# Side-chain choices in a minibinder against a bacterial Fe-S metabolism associated protein

The target is a bacterial Fe-S metabolism associated domain-containing protein, with the sequence: MKINTTLNEIEELFSIFDDPKDKLAQLMDIAKESESMTDLERTDDAKVSGCTSQAWVICEKRDKNYFFKCDSDALIVKGLLALLCKIYSGHESKEIQAVNHADILKTVGLSGLISIQRTNGFASAVTKIHEMST

The starting design is a minibinder of 73 residues: MSSREKAEKLLRMPERLARRPRTTLGEIALRALIREIIKSLRKAIREGDREAIEILKRALREAIYMRVRFYGN

Modelled complex:
């Protein structure tokens, strides 16, 4: 339920733009504003498998809630991961497990705007987030 | 979407953003809205669409007012 609030906010943001190129530009702006990981945070254990780009996700649990930080060496991927971290952070395992990657891409209006490789990498990142929040 | 339809959509966005809690996403959305209004205004001016121009001027004023009110800039 709280995740749906964040999804709705992101959907509204991307609905401002009619042109797919403007949606991608907004995604890149999000990436540019996102905090980059340090070398100490970018460990092998944090790495998302199955991505053509380098991508990392780390997790901290506070009480029952999980918090995520993400990074990538590819700007569009970094933007997508930043959205994932905003969506999933601050929730309990059950809420996180209930939301899959297809729901997110559909809700934010980015389905079909990114390559199959980026879609598969996005799915791998969600799988990792679900694994980290079991 | 016609310039008139786009202008009407963007005019409604400042109020919709005001209903949300102040968040990082809310600030990002407001900046994105201002950029899109300016882009749409330039297009309406090139087209000579006076009605769209007036609607977009109002939308811009409201979005800038919100930016100052909620984010102090």
């Amino acid at each position: 339920m709280k995740i749906n609030t964040t999804l709705n906010e992101i959907e509204e943001l991307f609905s401002i733009f009619d042109d797919p190129k403007d949606k991608l530009a907004q995604l890149m702006d999000i990436a540019k504003e996102s905090e980059s990981m340090t070398d100490l945070e970018r460990t092998d254990d944090a790495k998302v498998s199955g991505c053509t780009s380098q991508a990392w996700v780390i997790c901290e649990k506070r009480d029952k809630n999980y918090f995520f930080k993400c990074d990538s060496d590819a700007l569009i991927v970094k933007g997508l991961l930043a959205l994932l971290c905003k969506i999933y952070s601050g929730h309990e395992s059950k809420e996180i497990q209930a939301v899959n990657h297809a729901d997110i891409l559909k809700t934010v209006g980015l389905s079909g705007l990114i390559s199959i490789q980026r879609t598969n990498g996005f799915a791998s990142a969600v799988t990792k987030i679900h694994e980290m929040s079991t | 979407m016609s310039s008139r339809e786009k202008a009407e959509k963007l005019l409604r966005m400042p109020e919709r953003l005001a209903r949300r809690p102040r968040t990082t996403l809310g600030e990002i959305a407001l900046r994105a809205l201002i950029r899109e209004i300016i882009k749409s205004l330039r297009k309406a001016i090139r087209e000579g669409d006076r009605e769209a121009i007036e609607i977009l001027k109002r939308a811009l004023r409201e979005a800038i007012y919100m930016r100052v009110r909620f984010y102090g800039n």

The site is mostly helical and strongly acidic. The target's Ile10, Leu13, Ile16 and Phe17 provide a nonpolar surface among the carboxylates of Glu9, Glu12, Asp18, Asp22, Asp29 and Glu33. The binder meets it with its first two helices and the loop between them. Helix 1 and the loop face the target's stretch from Glu9 to Asp18, while helix 2 covers nonpolar residues and extends Arg31, Arg35 and Lys39 to the target's Glu33, Asp29 and Asp22, respectively.

Structures and outcomes here are computed rather than measured, with each mutation judged by how a structure prediction model scores the interface. Each round mutates the best design so far, called the template, and compares the variant with it.

1. R16V, in helix 1, makes the predicted affinity far lower. In the starting design, the binder's Arg16 forms a salt bridge with the target's Glu12. Valine is short, uncharged and less suited to a helix, and the model can no longer place the binder with confidence. The lost charge pair is a plausible cause, although a weakened helix could contribute.

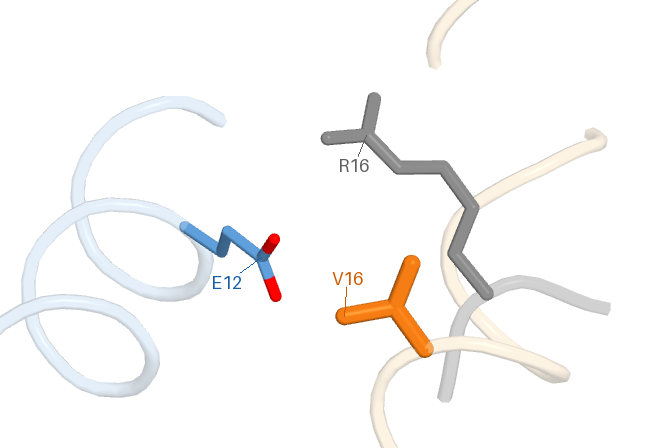
R16V beside the target's Glu12, with the old side chain in gray, the new one in orange and target residues in blue. In every panel, a dashed line is a polar contact in that particular model; the text goes by what most predictions agree on, which may be fewer bonds.

2. L10V, also in helix 1, scores far below the template. The binder's Leu10 only grazes the target's Ile16, yet the valine variant has no reliable docked position. So slight a contact does not explain so large an effect; leucine may matter more for supporting the binder's own structure.

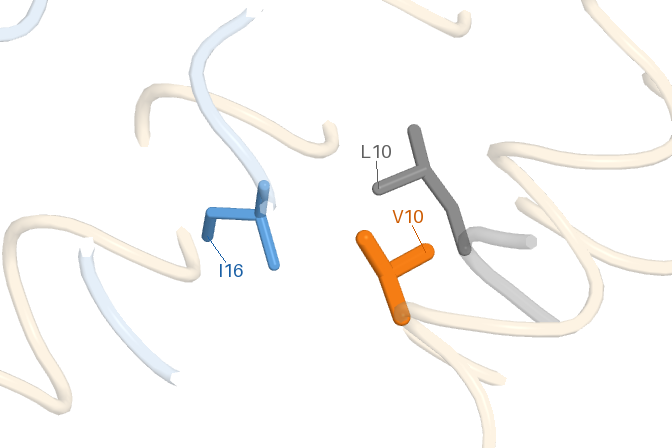
L10V and the target's Ile16.

3. With L25K, near the start of helix 2, the design is predicted to bind far worse. The binder's Leu25 rests against the target's Glu9 and Ile10. Lysine might seem a good partner for the glutamate, but no dependable complex emerges. The position probably needs nonpolar packing, since a charged group is costly to withdraw from water beside an isoleucine.

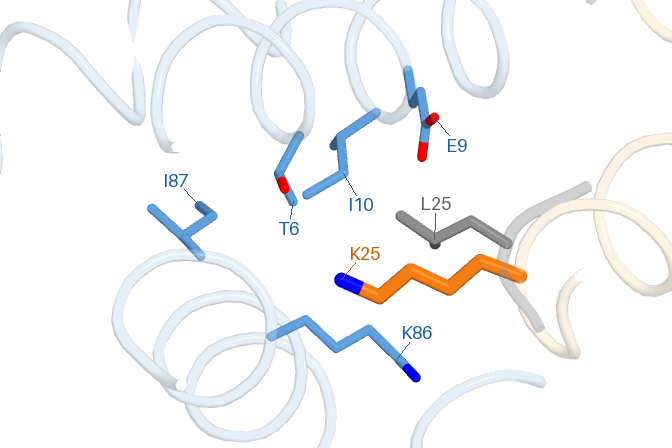
L25K overlaid on the template's pose, with the target's Thr6, Glu9, Ile10, Lys86 and Ile87.

4. The predicted effect of the loop mutation R20S is strongly negative. The binder's Arg20 lies along the target's Glu9 and forms a salt bridge with Glu12. Serine has neither the reach nor the charge to do the same, which may be why the binder's placement becomes uncertain.

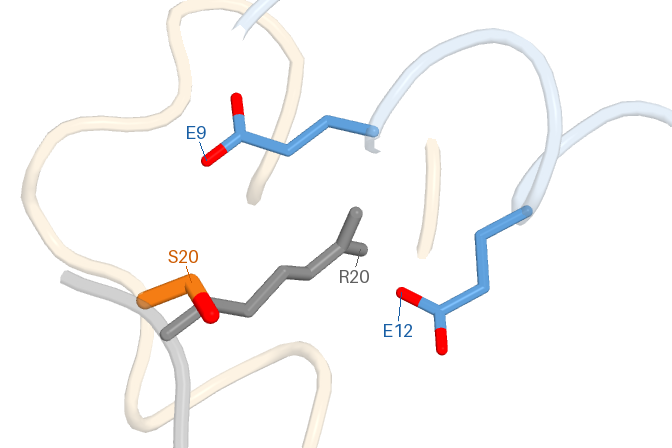
R20S with the target's Glu9 and Glu12.

5. R20I, at the same position, is far inferior by the score. Isoleucine offers more nonpolar surface than serine and could in principle replace arginine's packing against the target's Glu9, but it cannot pair with Glu12. Again the model settles on no trustworthy arrangement, suggesting that bulk alone is insufficient. The starting design remains the template.

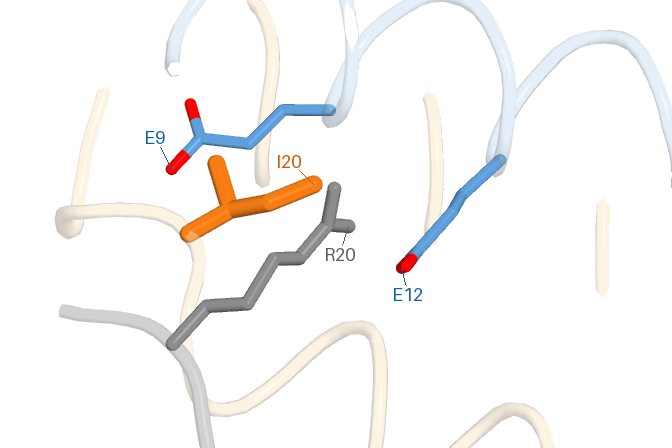
R20I with the target's Glu9 and Glu12.

6. A29I, in helix 2, gives a far higher predicted affinity. The binder's Ala29 scarcely reaches the target's Leu13 and Ile16, whereas Ile29 sits against Glu9 and Leu13. The larger hydrocarbon side chain probably fills space that a methyl group leaves open. The binder's Arg20 loses its packing against Glu9, apparently an affordable cost. This variant becomes the template.

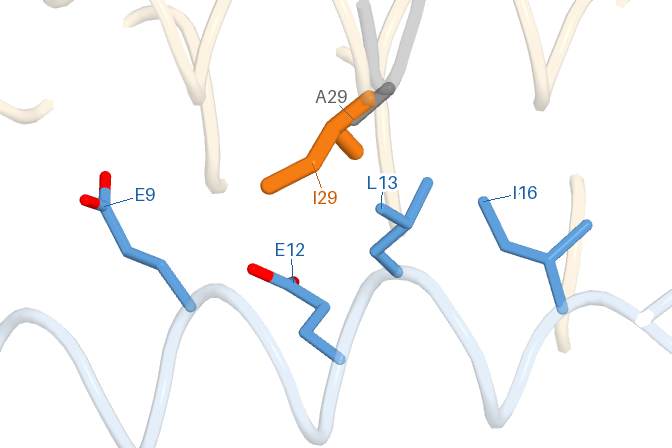
A29I among the target's Glu9, Glu12, Leu13 and Ile16.

7. I29M scores far below the new template. Methionine is also hydrophobic, but when it replaces the isoleucine lying against the target's Glu9 and Leu13, the complex is no longer confidently predicted. Shape appears to matter here, with a compact, branched side chain fitting better than a long, flexible one.

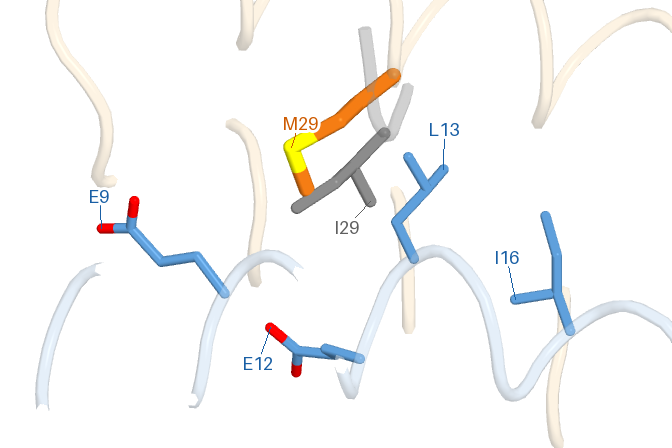
I29M among the target's Glu9, Glu12, Leu13 and Ile16.

8. M13N, in helix 1, has a large negative predicted effect. In the template, the binder's Met13 contacts the target's Glu12 and Ile16. Asparagine is shorter, polar and a poorer helix former, and it leaves the binding mode unresolved. A likely reading is that Ile16 needs a nonpolar partner long enough to reach it.

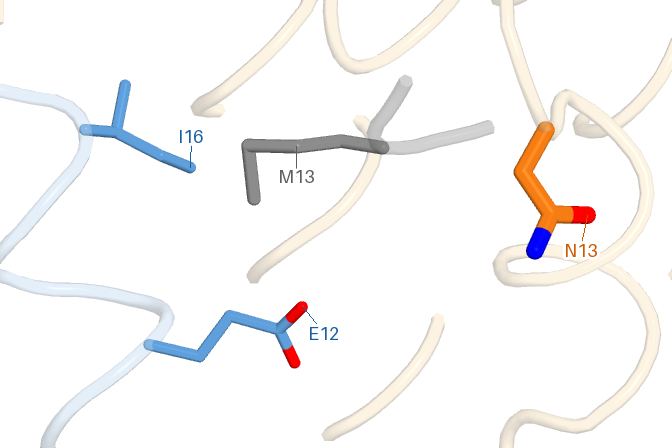
M13N overlaid on the template's pose, with the target's Glu12 and Ile16.

9. T24E, at the beginning of helix 2, is predicted to bind better. The binder's Thr24 makes only marginal contact with the target's Lys86, while the longer, negatively charged Glu24 forms a salt bridge with it. This pairing probably accounts for the gain: even on an acidic target, the useful charge depends on the nearest partner. T24E is carried forward with A29I.

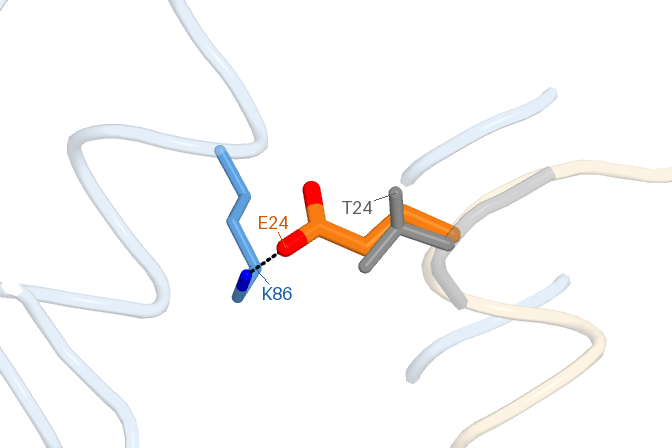
T24E and the target's Lys86.

10. P14V, within helix 1, is superior by the score. Neither proline nor valine at this binder position keeps a steady contact with the target, so the effect is presumably indirect. Proline lacks the amide hydrogen needed for a helical hydrogen bond, and replacing it may let the helices settle more favorably. Consistent with this, the binder's Leu33 now lies against the target's Ile16. P14V joins the template.

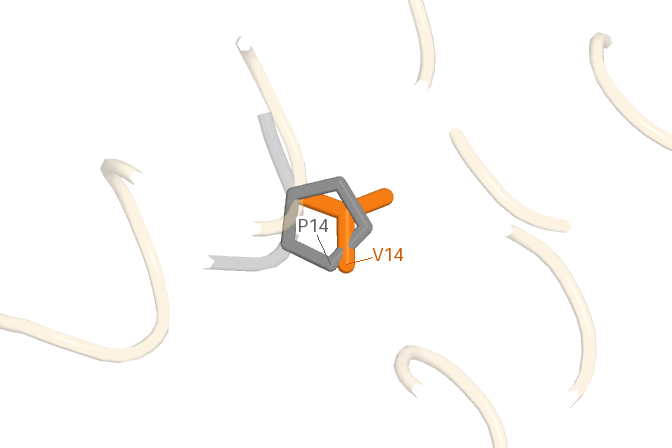
P14V, with no target residue near enough to be drawn.

11. I28V, in helix 2, leaves the predicted affinity essentially unchanged. Both side chains contact the target's Leu13, so isoleucine's extra carbon seems dispensable at this position. With no clear advantage to valine, the template keeps Ile28.

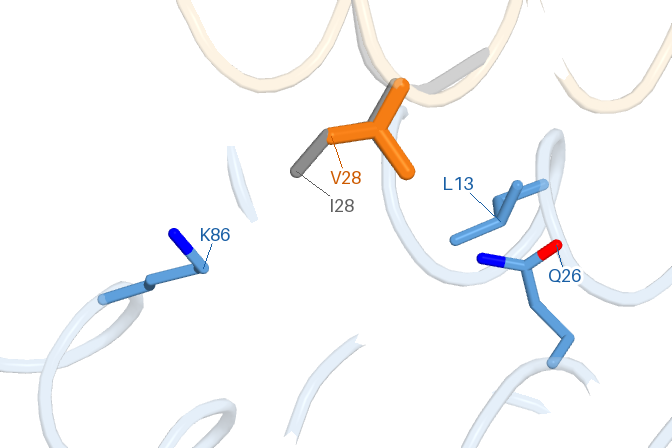
I28V with the target's Leu13, Gln26 and Lys86.

12. K9H, in helix 1, scores below the template. Histidine preserves the hydrogen bond that the binder's Lys9 makes to the backbone of the target's Ser15. The variant also regains the salt bridge from the binder's Arg16 to Glu12, which the current template lacks. These contacts do not explain the decline, though a mostly neutral histidine may suit the acidic surroundings less well than lysine.

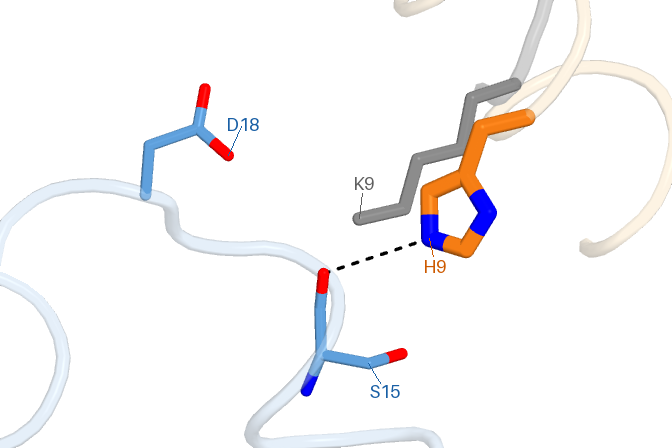
K9H with the target's Ser15 and Asp18.

13. For T23Y, in the loop before helix 2, the predicted affinity is lower. The binder's Thr23 forms a hydrogen bond with the target's Glu9. Tyrosine instead lies against Glu9 and Glu12 and hydrogen-bonds to Glu12, while the backbone of the binder's Leu25 gains a hydrogen bond to Glu9. Added contacts thus need not raise the score. The threonine bond may have better geometry, or the ring may be awkward for the loop to accommodate.

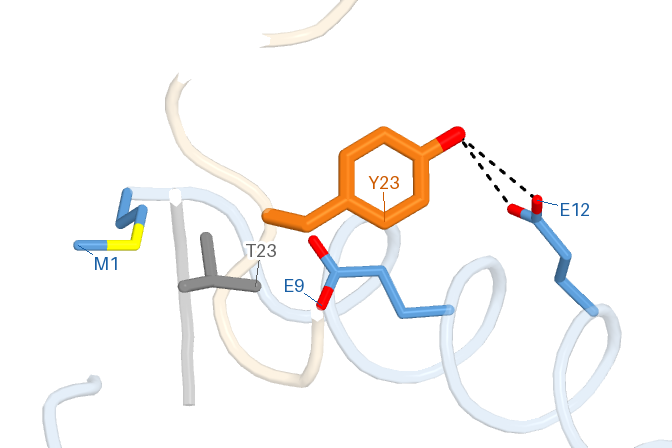
T23Y with the target's Met1, Glu9 and Glu12.

14. R20L is predicted to bind far worse. The salt bridge from the binder's loop to the target's Glu12 gives way to leucine packing against Glu12 and Leu13, and the binder sits differently on the target. Serine, isoleucine and leucine have now all scored far below arginine, which points to its charge and reach as the important properties.

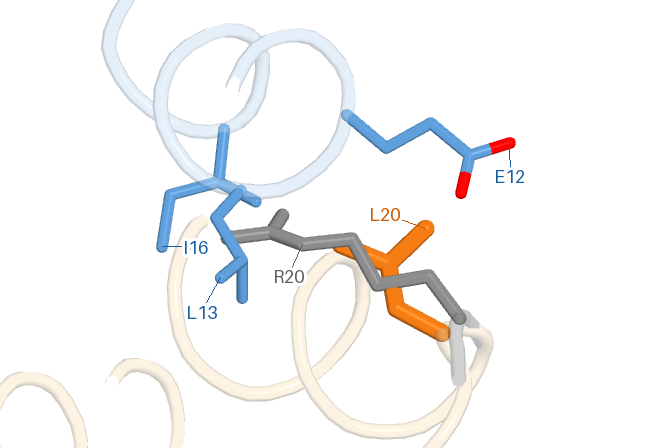
R20L with the target's Glu12, Leu13 and Ile16, the template binder superimposed on the variant's pose.

15. I29S is far inferior to the template by the score. Where the binder's Ile29 fits against the target's Glu9 and Leu13, serine merely brushes Leu13 and Ile16. The binder's Thr23 also loses its hydrogen bond to Glu9, and the return of the salt bridge from its Arg16 to Glu12 does not compensate. Like alanine, serine probably leaves the space underfilled, and it brings a hydroxyl to a nonpolar surface.

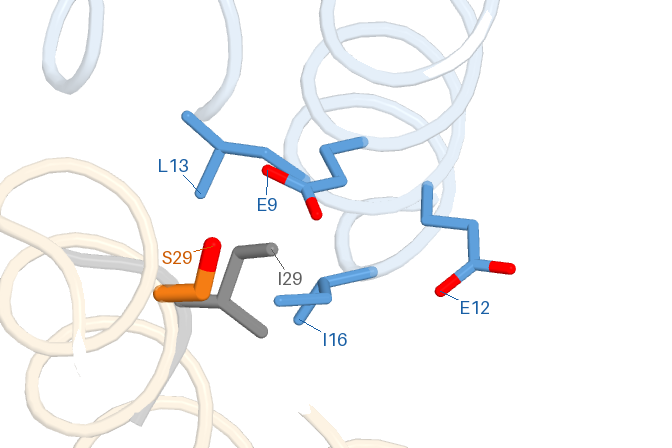
I29S among the target's Glu9, Glu12, Leu13 and Ile16.

16. E36D, in helix 2, lowers the predicted affinity sharply. The binder's Glu36 leans on the target's Ile16, although it also lies close to the like-charged Asp22. Aspartate keeps the charge on a shorter side chain, and the model finds no convincing placement for the variant. Shortening may sacrifice the packing without relieving the repulsion, and aspartate is also less favorable in a helix.

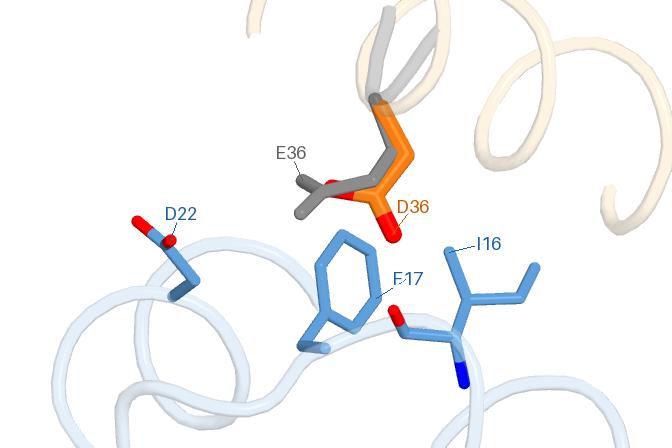
E36D overlaid on the template's pose, with the target's Ile16, Phe17 and Asp22.

17. The predicted effect of I29Y is strongly negative. Tyrosine contacts the target's Glu12, Leu13 and Ile16, where isoleucine contacts Glu9 and Leu13. Elsewhere, the binder's Met13 loses contact with Glu12, its Thr23 loses the hydrogen bond to Glu9, and its Ala32 no longer rests on Phe17. The ring appears too large to fit without disturbing the surrounding interface.

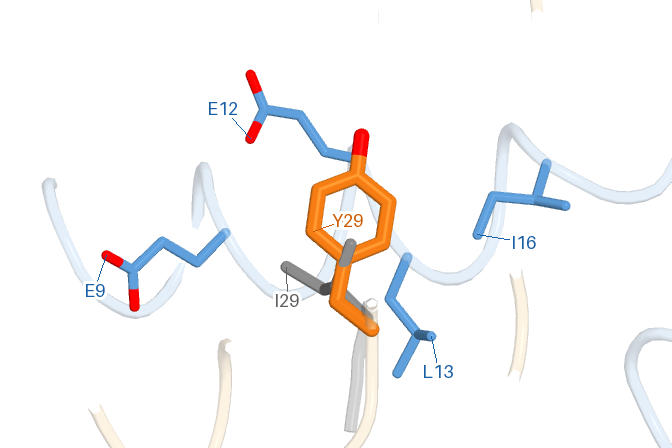
I29Y among the target's Glu9, Glu12, Leu13 and Ile16.

18. L33V, in helix 2, scores below the template. Both residues touch the target's Ile16, but other contacts shift. The binder's Lys9 and Leu10 gain packing against Ser15 and Ile16, respectively, and its Arg16 pairs with Glu12. Meanwhile, its Met13 parts from Ile16, Ile28 parts from Leu13, and Thr23 loses its hydrogen bond to Glu9. Leucine's extra length may hold the helices in a better position, and it is retained.

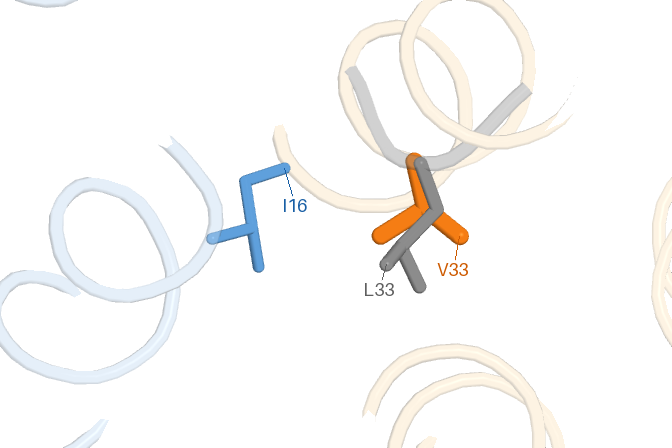
L33V and the target's Ile16.

The best design in the series is P14V/T24E/A29I, which scores far above the starting design and has a confidently predicted interface. Its sequence is: MSSREKAEKLLRMVERLARRPRTELGEIILRALIREIIKSLRKAIREGDREAIEILKRALREAIYMRVRFYGN

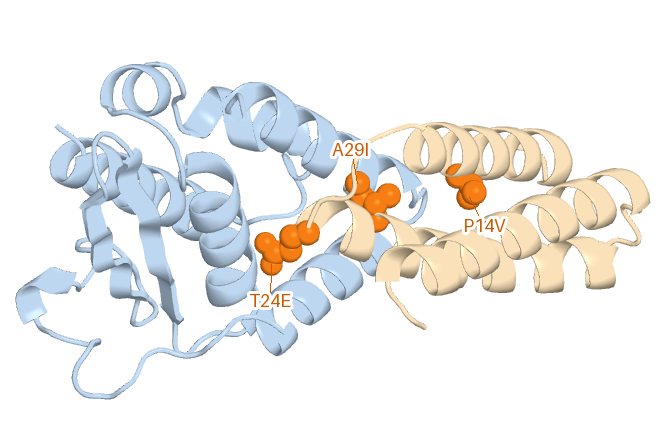
The final complex, with the target in pale blue, the binder in pale orange and the side chains of P14V/T24E/A29I as orange spheres.

The predictions favor a binder that covers the target's Ile10, Leu13, Ile16 and Phe17 with closely fitted nonpolar side chains, here Met13, Leu25, Ile28, Ile29, Ala32 and Leu33. Binder position 29 is demanding: isoleucine scores far above the smaller alanine and serine, the flexible methionine and the bulky tyrosine. Position 28 accepts either isoleucine or valine, whereas positions 10 and 33 prefer leucine to valine. Away from the contact surface, valine is favored over proline at position 14, probably for the sake of the helix.

Around this center, the predictions favor long charged side chains matched to local partners, notably Arg20 for the target's Glu12 and Glu24 for its Lys86. The binder's Lys9, Arg16, Thr23 and Glu36 each outscore the replacement tried, although Arg16 has no steady salt bridge in the final complex. Its Lys6, Arg31, Arg35 and Lys39 pair with the target's Asp18, Glu33, Asp29 and Asp22, but no round tests their contribution. By these predictions, the changes to avoid are polar residues at positions 13 and 25, loss of arginine at 16 or 20, a shorter acid at 36, and large rings at 23 or 29, even when they add contacts of their own.